The target is a bacterial DUF1428 domain-containing protein: MAYYDFAVIPVRTSNLAAYRKMVKQGAAAWKRCGALEYVEAIGDGLTPGKRTSFPRSVKAKPDETVGVALLKFKNKAARNKAWKLIMKDPFMNQFDGKTMPFDGKRMFFGGFKPIGGF

The starting binder is a nanobody, numbered sequentially along its chain: QVQLVETGGGLVQTGGSLRLSCKASGRTDDIFTTGWFRQAPGKERDFVAKIMMLFSVTTYADSVKGRFTISRDNASNMVYLLMNNLKPEDTAVYYCAANDGAGVNPDDEPAYDYWGQGTQVTVSS

Predicted complex (target, then binder):
């Protein structure tokens, strides 16, 4: 059964070009590590609302947008292997908390089991 | 399925340093975040620091920022807490904790699935 990881990421709008470059490099890396799909998307007109929202979930600042990411794997075992491989991939060696084009402290992500769809 | 064991606690003088170690065993490939918490006598357990597997992102409580450093060694499944310039108020039992998913706020105690037994740190005047 397929397995998914989803992430929600605050991205400063001034960093979008660097973020796009990172996503392009990341796509190659995740494919090398066995991911079946890797999709990144940027929010379009998201509002904070009064309670919960994509902007609120990552405490987005006025100069930030929200990125969402999806990874698909063949199964949970493939997902766990891919995460081990990506941690060793040269793609990961080029970034740390100071050089990456998004705020890793406020992002969150996790694994999900599919329950339906096509 | 993950076991955590803390070591490195002990008695140290004010201004001194200690390095705590957290060794993970079992299904360690499922660990996404490792954190340190502490509990002083008569107080609630408080967040100290965490490190995420993704890009090795670190976060610190304001009370320890600039004095404590969290780090990891992937080869040994070790996470360290280097505590410099220790103060009497740092006296506590220190707990290593881990979760196997990043779907939670990483400084929130309920977000952690696995806990060690704790190691005592005592900072004397």

Every structure and binding outcome described here is a computational prediction, and none has been measured.

What happens when the binder's CDR3 loop takes A102I+G103M? The variant ranks about the same, so the starting design remains the baseline. Position 102 trades the target's F109 for R79 and W83, while M103 lies against target F109 and G110 but loses glycine's backbone hydrogen bond to F109. Gains and losses may cancel.

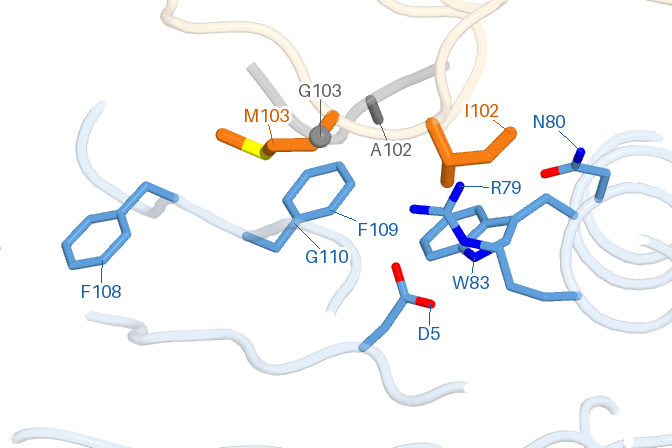
A102I+G103M near target R79, W83 and F109, with the old binder overlaid on the new pose, old side chains gray, new ones orange and target residues blue. The close-ups each come from a single predicted structure, whose polar contacts are dashed; the text follows the consensus of the predictions, so the two can differ.

Does CDR2 accept two tyrosines, L54Y+V57Y? The modelled interaction gets weaker. In the baseline, L54 meets target W83, M92, M107 and F109, and V57 meets target M100, G104 and K105. Neither tyrosine can be placed reliably, so crowding by the larger rings is only a guess.

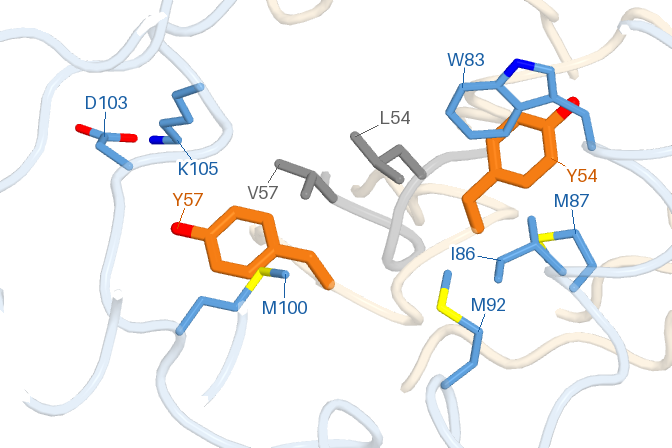
L54Y+V57Y beside target W83, M92, M100 and K105.

What about smaller side chains, with F32L+L54G? This is predicted to be harmful. The binder's F32, in CDR1, and L54 both rest on target W83 and F109. The new pose is uncertain, but trimming both plausibly removes hydrophobic cover from those rings.

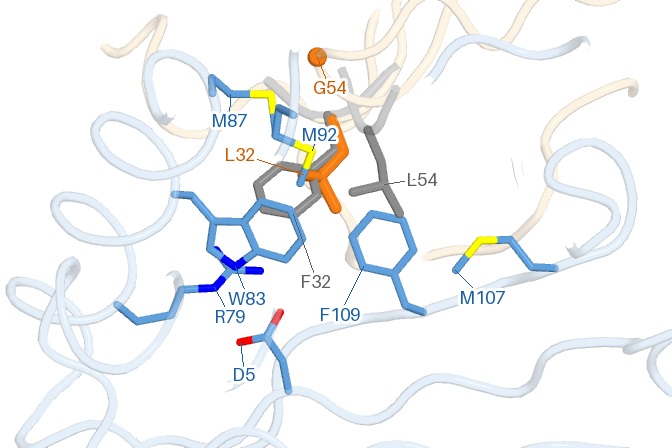
F32L+L54G overlaid on the earlier pose, near target W83, M92 and F109.

How does G101E+A102P fare in CDR3? It ranks better and becomes the baseline. Where glycine had no lasting contact, E101 forms a salt bridge with target R79. Position 102 leaves target F109 for W83 and hydrogen-bonds to R79 through its backbone. Charge pairing and a stiffer loop may both contribute. Meanwhile, binder D29 swaps contact with target K84 for a salt bridge with K88, and binder F32 reaches target M87.

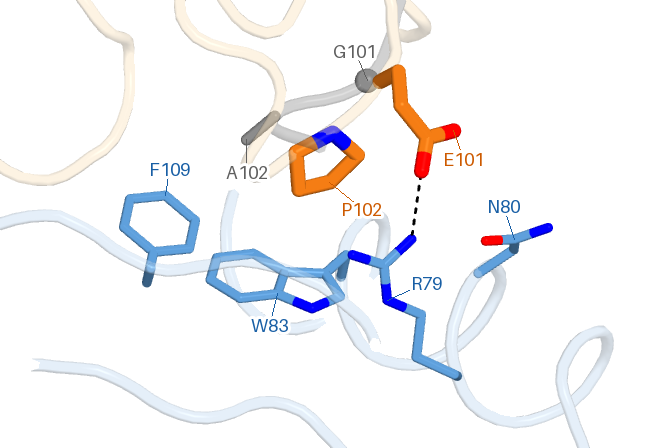
G101E+A102P near target R79 and W83, with the old binder overlaid on the new pose.

What does N99S+G103D do in the same loop? The pair is computed to be unfavorable. Binder N99 has no consistent partner, and G103 only grazes target F109 and G110. An aspartate may sit poorly by that nonpolar surface, though the new pose is too uncertain to tell.

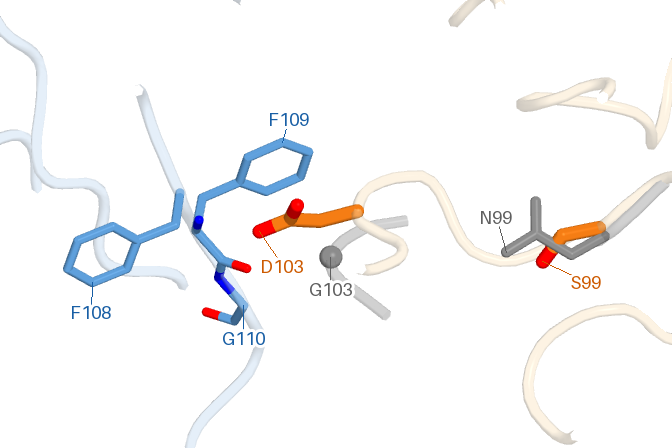
N99S+G103D overlaid on the earlier pose, beside target F108, F109 and G110.

And N105Q+P110S, further along CDR3? The modelled interaction gets stronger, and both changes are kept. Neither position holds a contact with the target before or after. Binder L54 picks up contact with target W83, so the effect may be indirect, but the contacts offer no clear explanation.

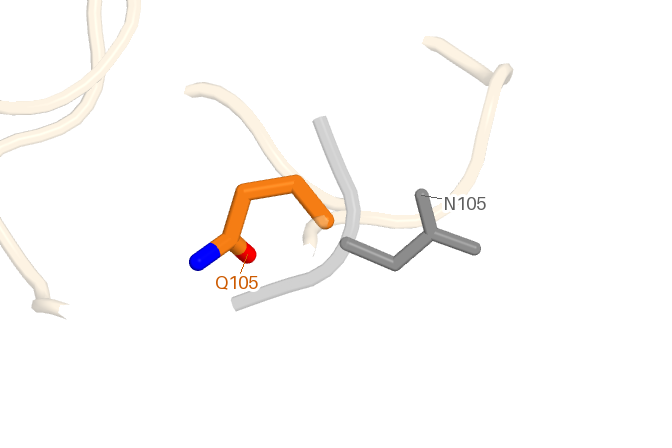
N105Q, with no target residue near enough to draw.

What follows from F55Q+V104I? This variant ranks far worse. Binder F55 nestles among target M22, F91, M92, F95, M100 and F102, with a backbone hydrogen bond to G97. Binder V104 lies on target F108 and F109, bonding backbone to backbone with the latter. Neither replacement is reliably positioned. A polar amide in the hydrophobic pocket seems the likelier problem, though the isoleucine could contribute.

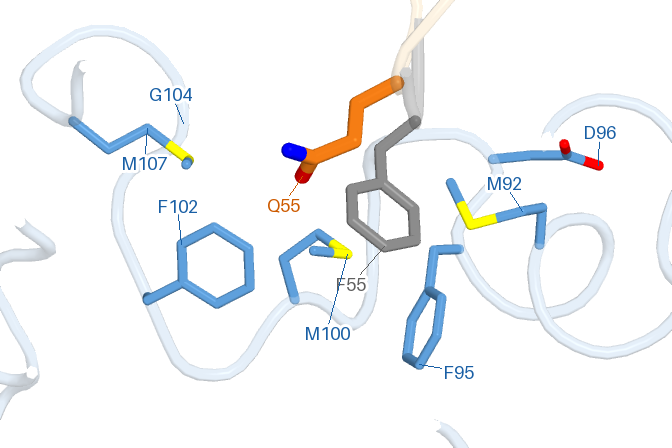
F55Q among target M92, F95, M100 and F102.

How does the binder respond to M53K+G103A? The pair is predicted to be helpful and joins the baseline. K53 leans on target M87 as methionine did, presumably through its hydrocarbon stem, and A103 brushes target F109 and G110 as glycine did. These unchanged contacts leave the gain unexplained.

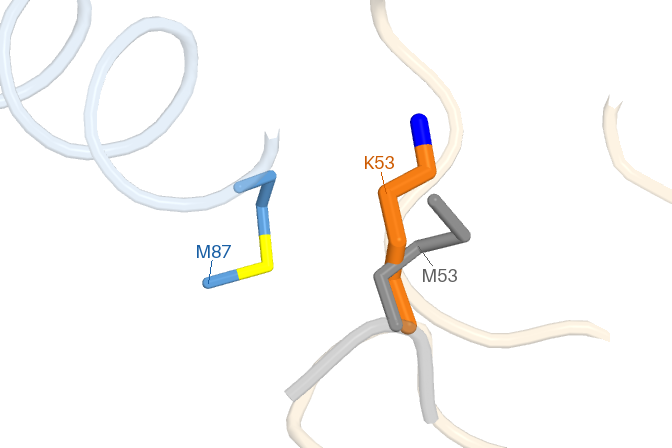
M53K next to target M87.

What if the binder's two interface phenylalanines change together, as F32V+F55Y? The modelled interaction gets much weaker. V32 loses the ring's contacts with target W83 and F109. Y55 stays in the pocket but no longer reaches target M22. Lost aromatic packing, a hydroxyl in oily surroundings, or both could be responsible.

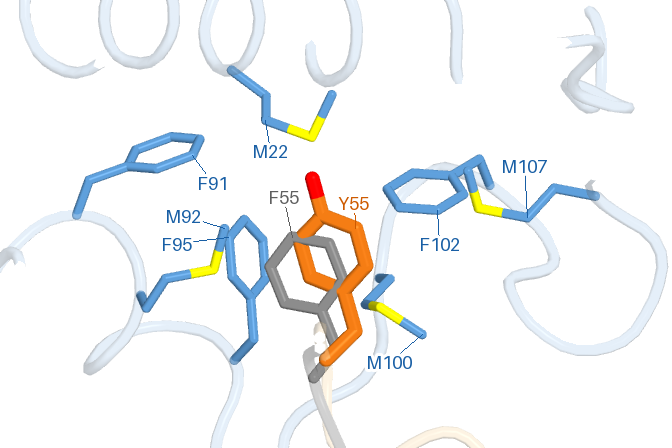
F55Y among target M22, M92, F95, M100 and F102.

How does CDR2 handle F55R+V57A? The result ranks worse. R55 retains target F95, M100 and F102 but gives up M22 and M92, while the short A57 loses target G104 and K105. Reduced packing and a charge in a hydrophobic pocket are both plausible costs.

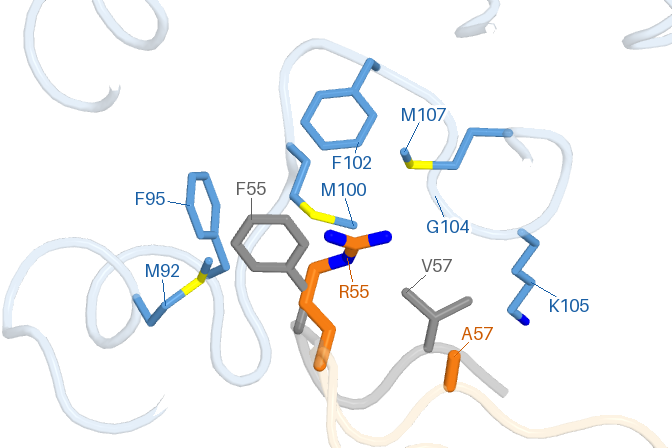
F55R+V57A near target F95, M100, F102 and K105.

Does M52E+K53I make a difference? It is predicted to be harmless but brings no gain, so the baseline stays. E52 loses methionine's contact with target F109, I53 keeps target M87, and binder F55 adds target M107. Position 53 apparently reaches its partner with quite different side chains.

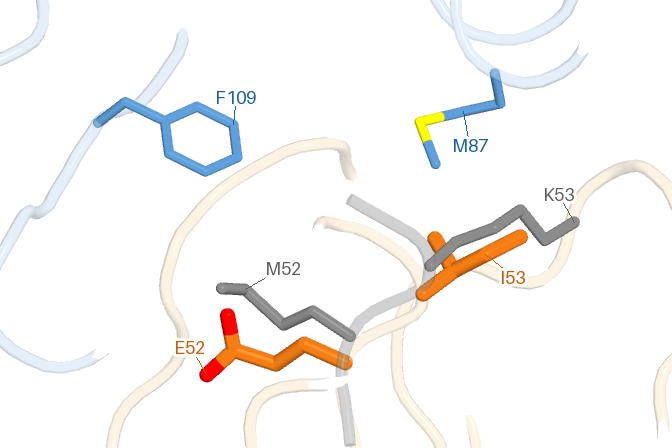
M52E+K53I beside target M87 and F109.

What comes of adding aromatic bulk through T58Y+V104W? It is computed to be unfavorable. In CDR2, Y58 merely rests against target K105, where threonine made hydrogen bonds. W104 keeps valine's contacts and adds target K105, while binder L54 loses target M87. The added packing may not repay the lost hydrogen bonds.

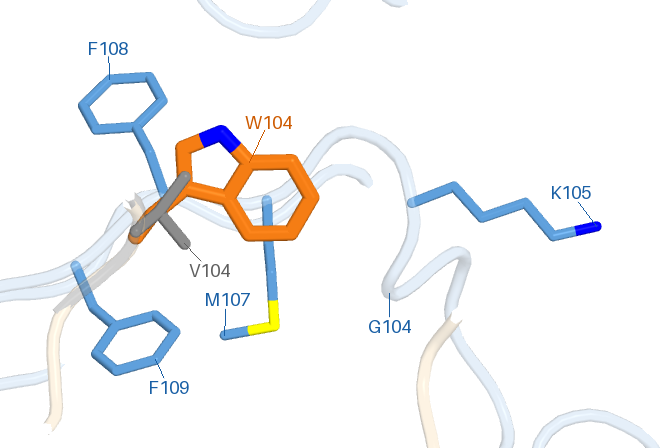
V104W near target K105, F108 and F109.

Where does V57I+V104S lead? The variant ranks better and is carried forward. The longer I57 adds target M100 to G104 and K105. S104 preserves the packing against target F108 and F109 and the backbone pairing, and its hydroxyl adds a hydrogen bond to the F109 backbone. Either gain might outweigh binder L54 losing target M87.

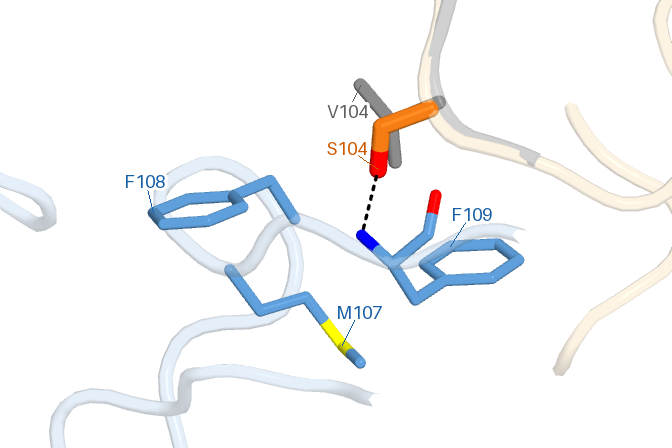
V104S alongside target M107, F108 and F109.

What is the effect of M52R+D107V? The ranking hardly moves, and neither change is kept. R52 only skims target F109, where methionine packed, and binder position 107 has no stable contact either way. Binder F32 trades target F109 for K84, L54 gains target W83 and M87, and F55 loses target M22 and F91. These shifts may balance out.

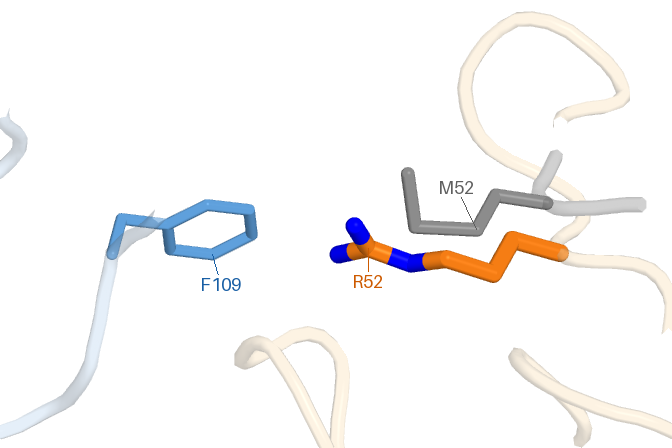
M52R beside target F109.

How about F32L+P102E, spanning CDR1 and CDR3? This is predicted to be very harmful. The F32 ring sits against target W83, M87 and F109, whereas leucine scarcely reaches the first two. E102 keeps the backbone hydrogen bond to target R79 and contact with W83, but trades packing on R79 for F109. Although binder L54 gains target W83 and M87, losing the aromatic ring or proline's rigidity probably matters more.

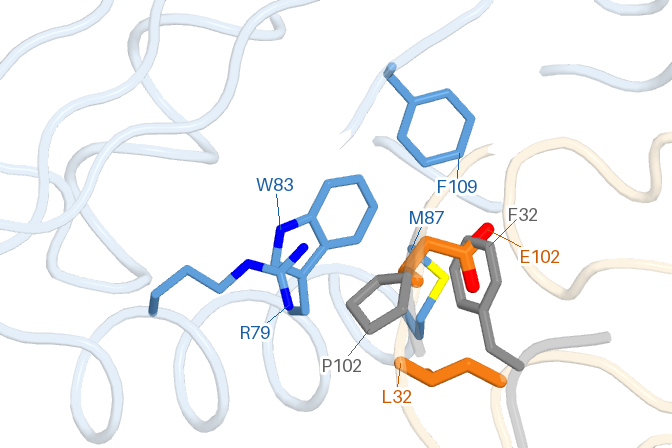
F32L+P102E near target R79, W83, M87 and F109.

What do two leucines, I57L+S104L, bring? The modelled interaction weakens. L57 keeps target M100 and G104 but loses K105. L104 retains the backbone pairing with target F109 but cannot supply serine's extra hydrogen bond, and binder F55 loses target F91. Both side-chain shape and the missing hydroxyl may count.

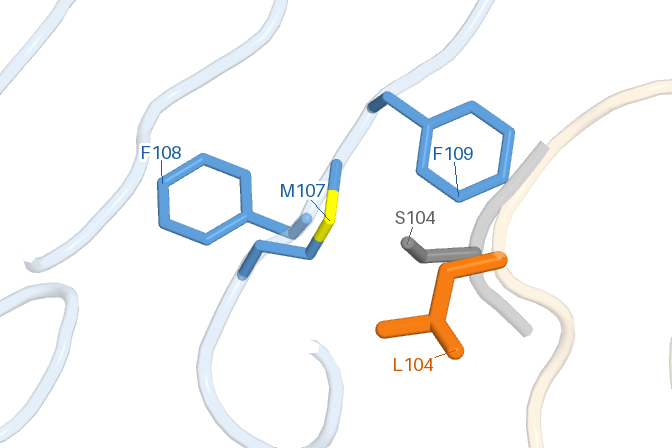
S104L alongside target M107, F108 and F109.

What happens when D29N+A103K makes the binder more positive? It ranks worse. Neutral N29 loses the salt bridge to target K88, and binder F32 slips off target M87. K103, like alanine, makes only glancing contact with target F109 and G110, so it seems to offer nothing in return.

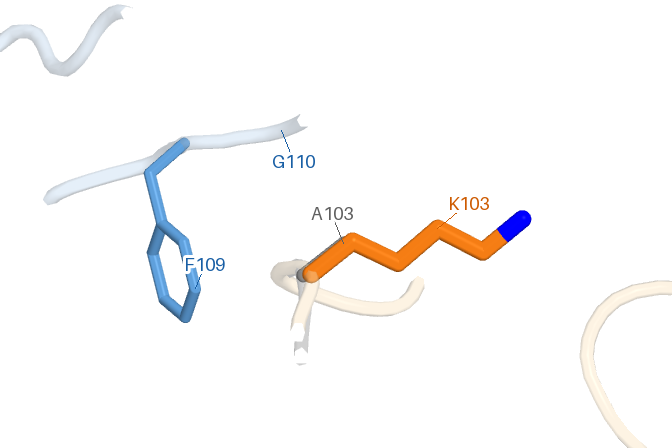
A103K near target F109 and G110.

The best design carries M53K+V57I+G101E+A102P+G103A+V104S+N105Q+P110S. It ranks far better than the start, and its interface is predicted with moderate confidence. Its sequence is: QVQLVETGGGLVQTGGSLRLSCKASGRTDDIFTTGWFRQAPGKERDFVAKIMKLFSITTYADSVKGRFTISRDNASNMVYLLMNNLKPEDTAVYYCAANDEPASQPDDESAYDYWGQGTQVTVSS

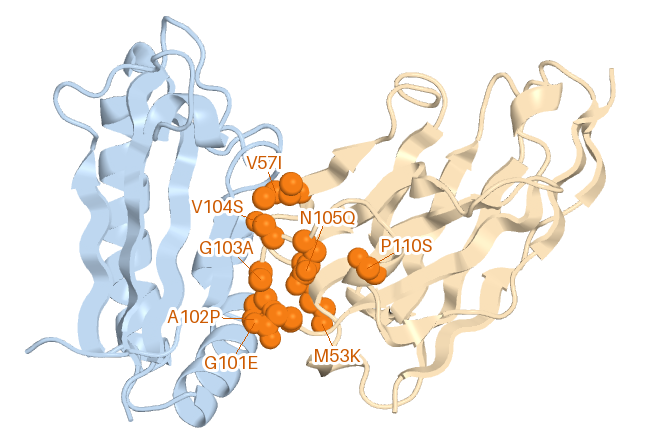
The final complex, with the target pale blue, the binder pale orange and side chains that differ from the start as orange spheres.

Because the changes come in pairs, the preferences of single positions are inferences. Against this target, the predictions favor a hydrophobic core built on two binder phenylalanines: F32 against target W83, M87 and F109, and F55 in the pocket lined by target M22, F91, M92, F95 and M100. Medium-sized aliphatic side chains complete it, with L54 on target M92 and F109, and I57 on target M100, G104 and K105.

Around that core, the predictions favor acidic binder residues facing the target's positive charges: D29 with K88, D30 with K84, and E101 with R79. They also favor proline at binder position 102, against target R79 and W83, and a small hydrogen-bonding serine at 104, beside the backbone of target F109. Binder positions 52 and 53 appear more tolerant. The predictions argue against replacing either phenylalanine, putting glycine or tyrosine at 54, charging 103, enlarging 104, or giving up the polar contacts of D29 and T58.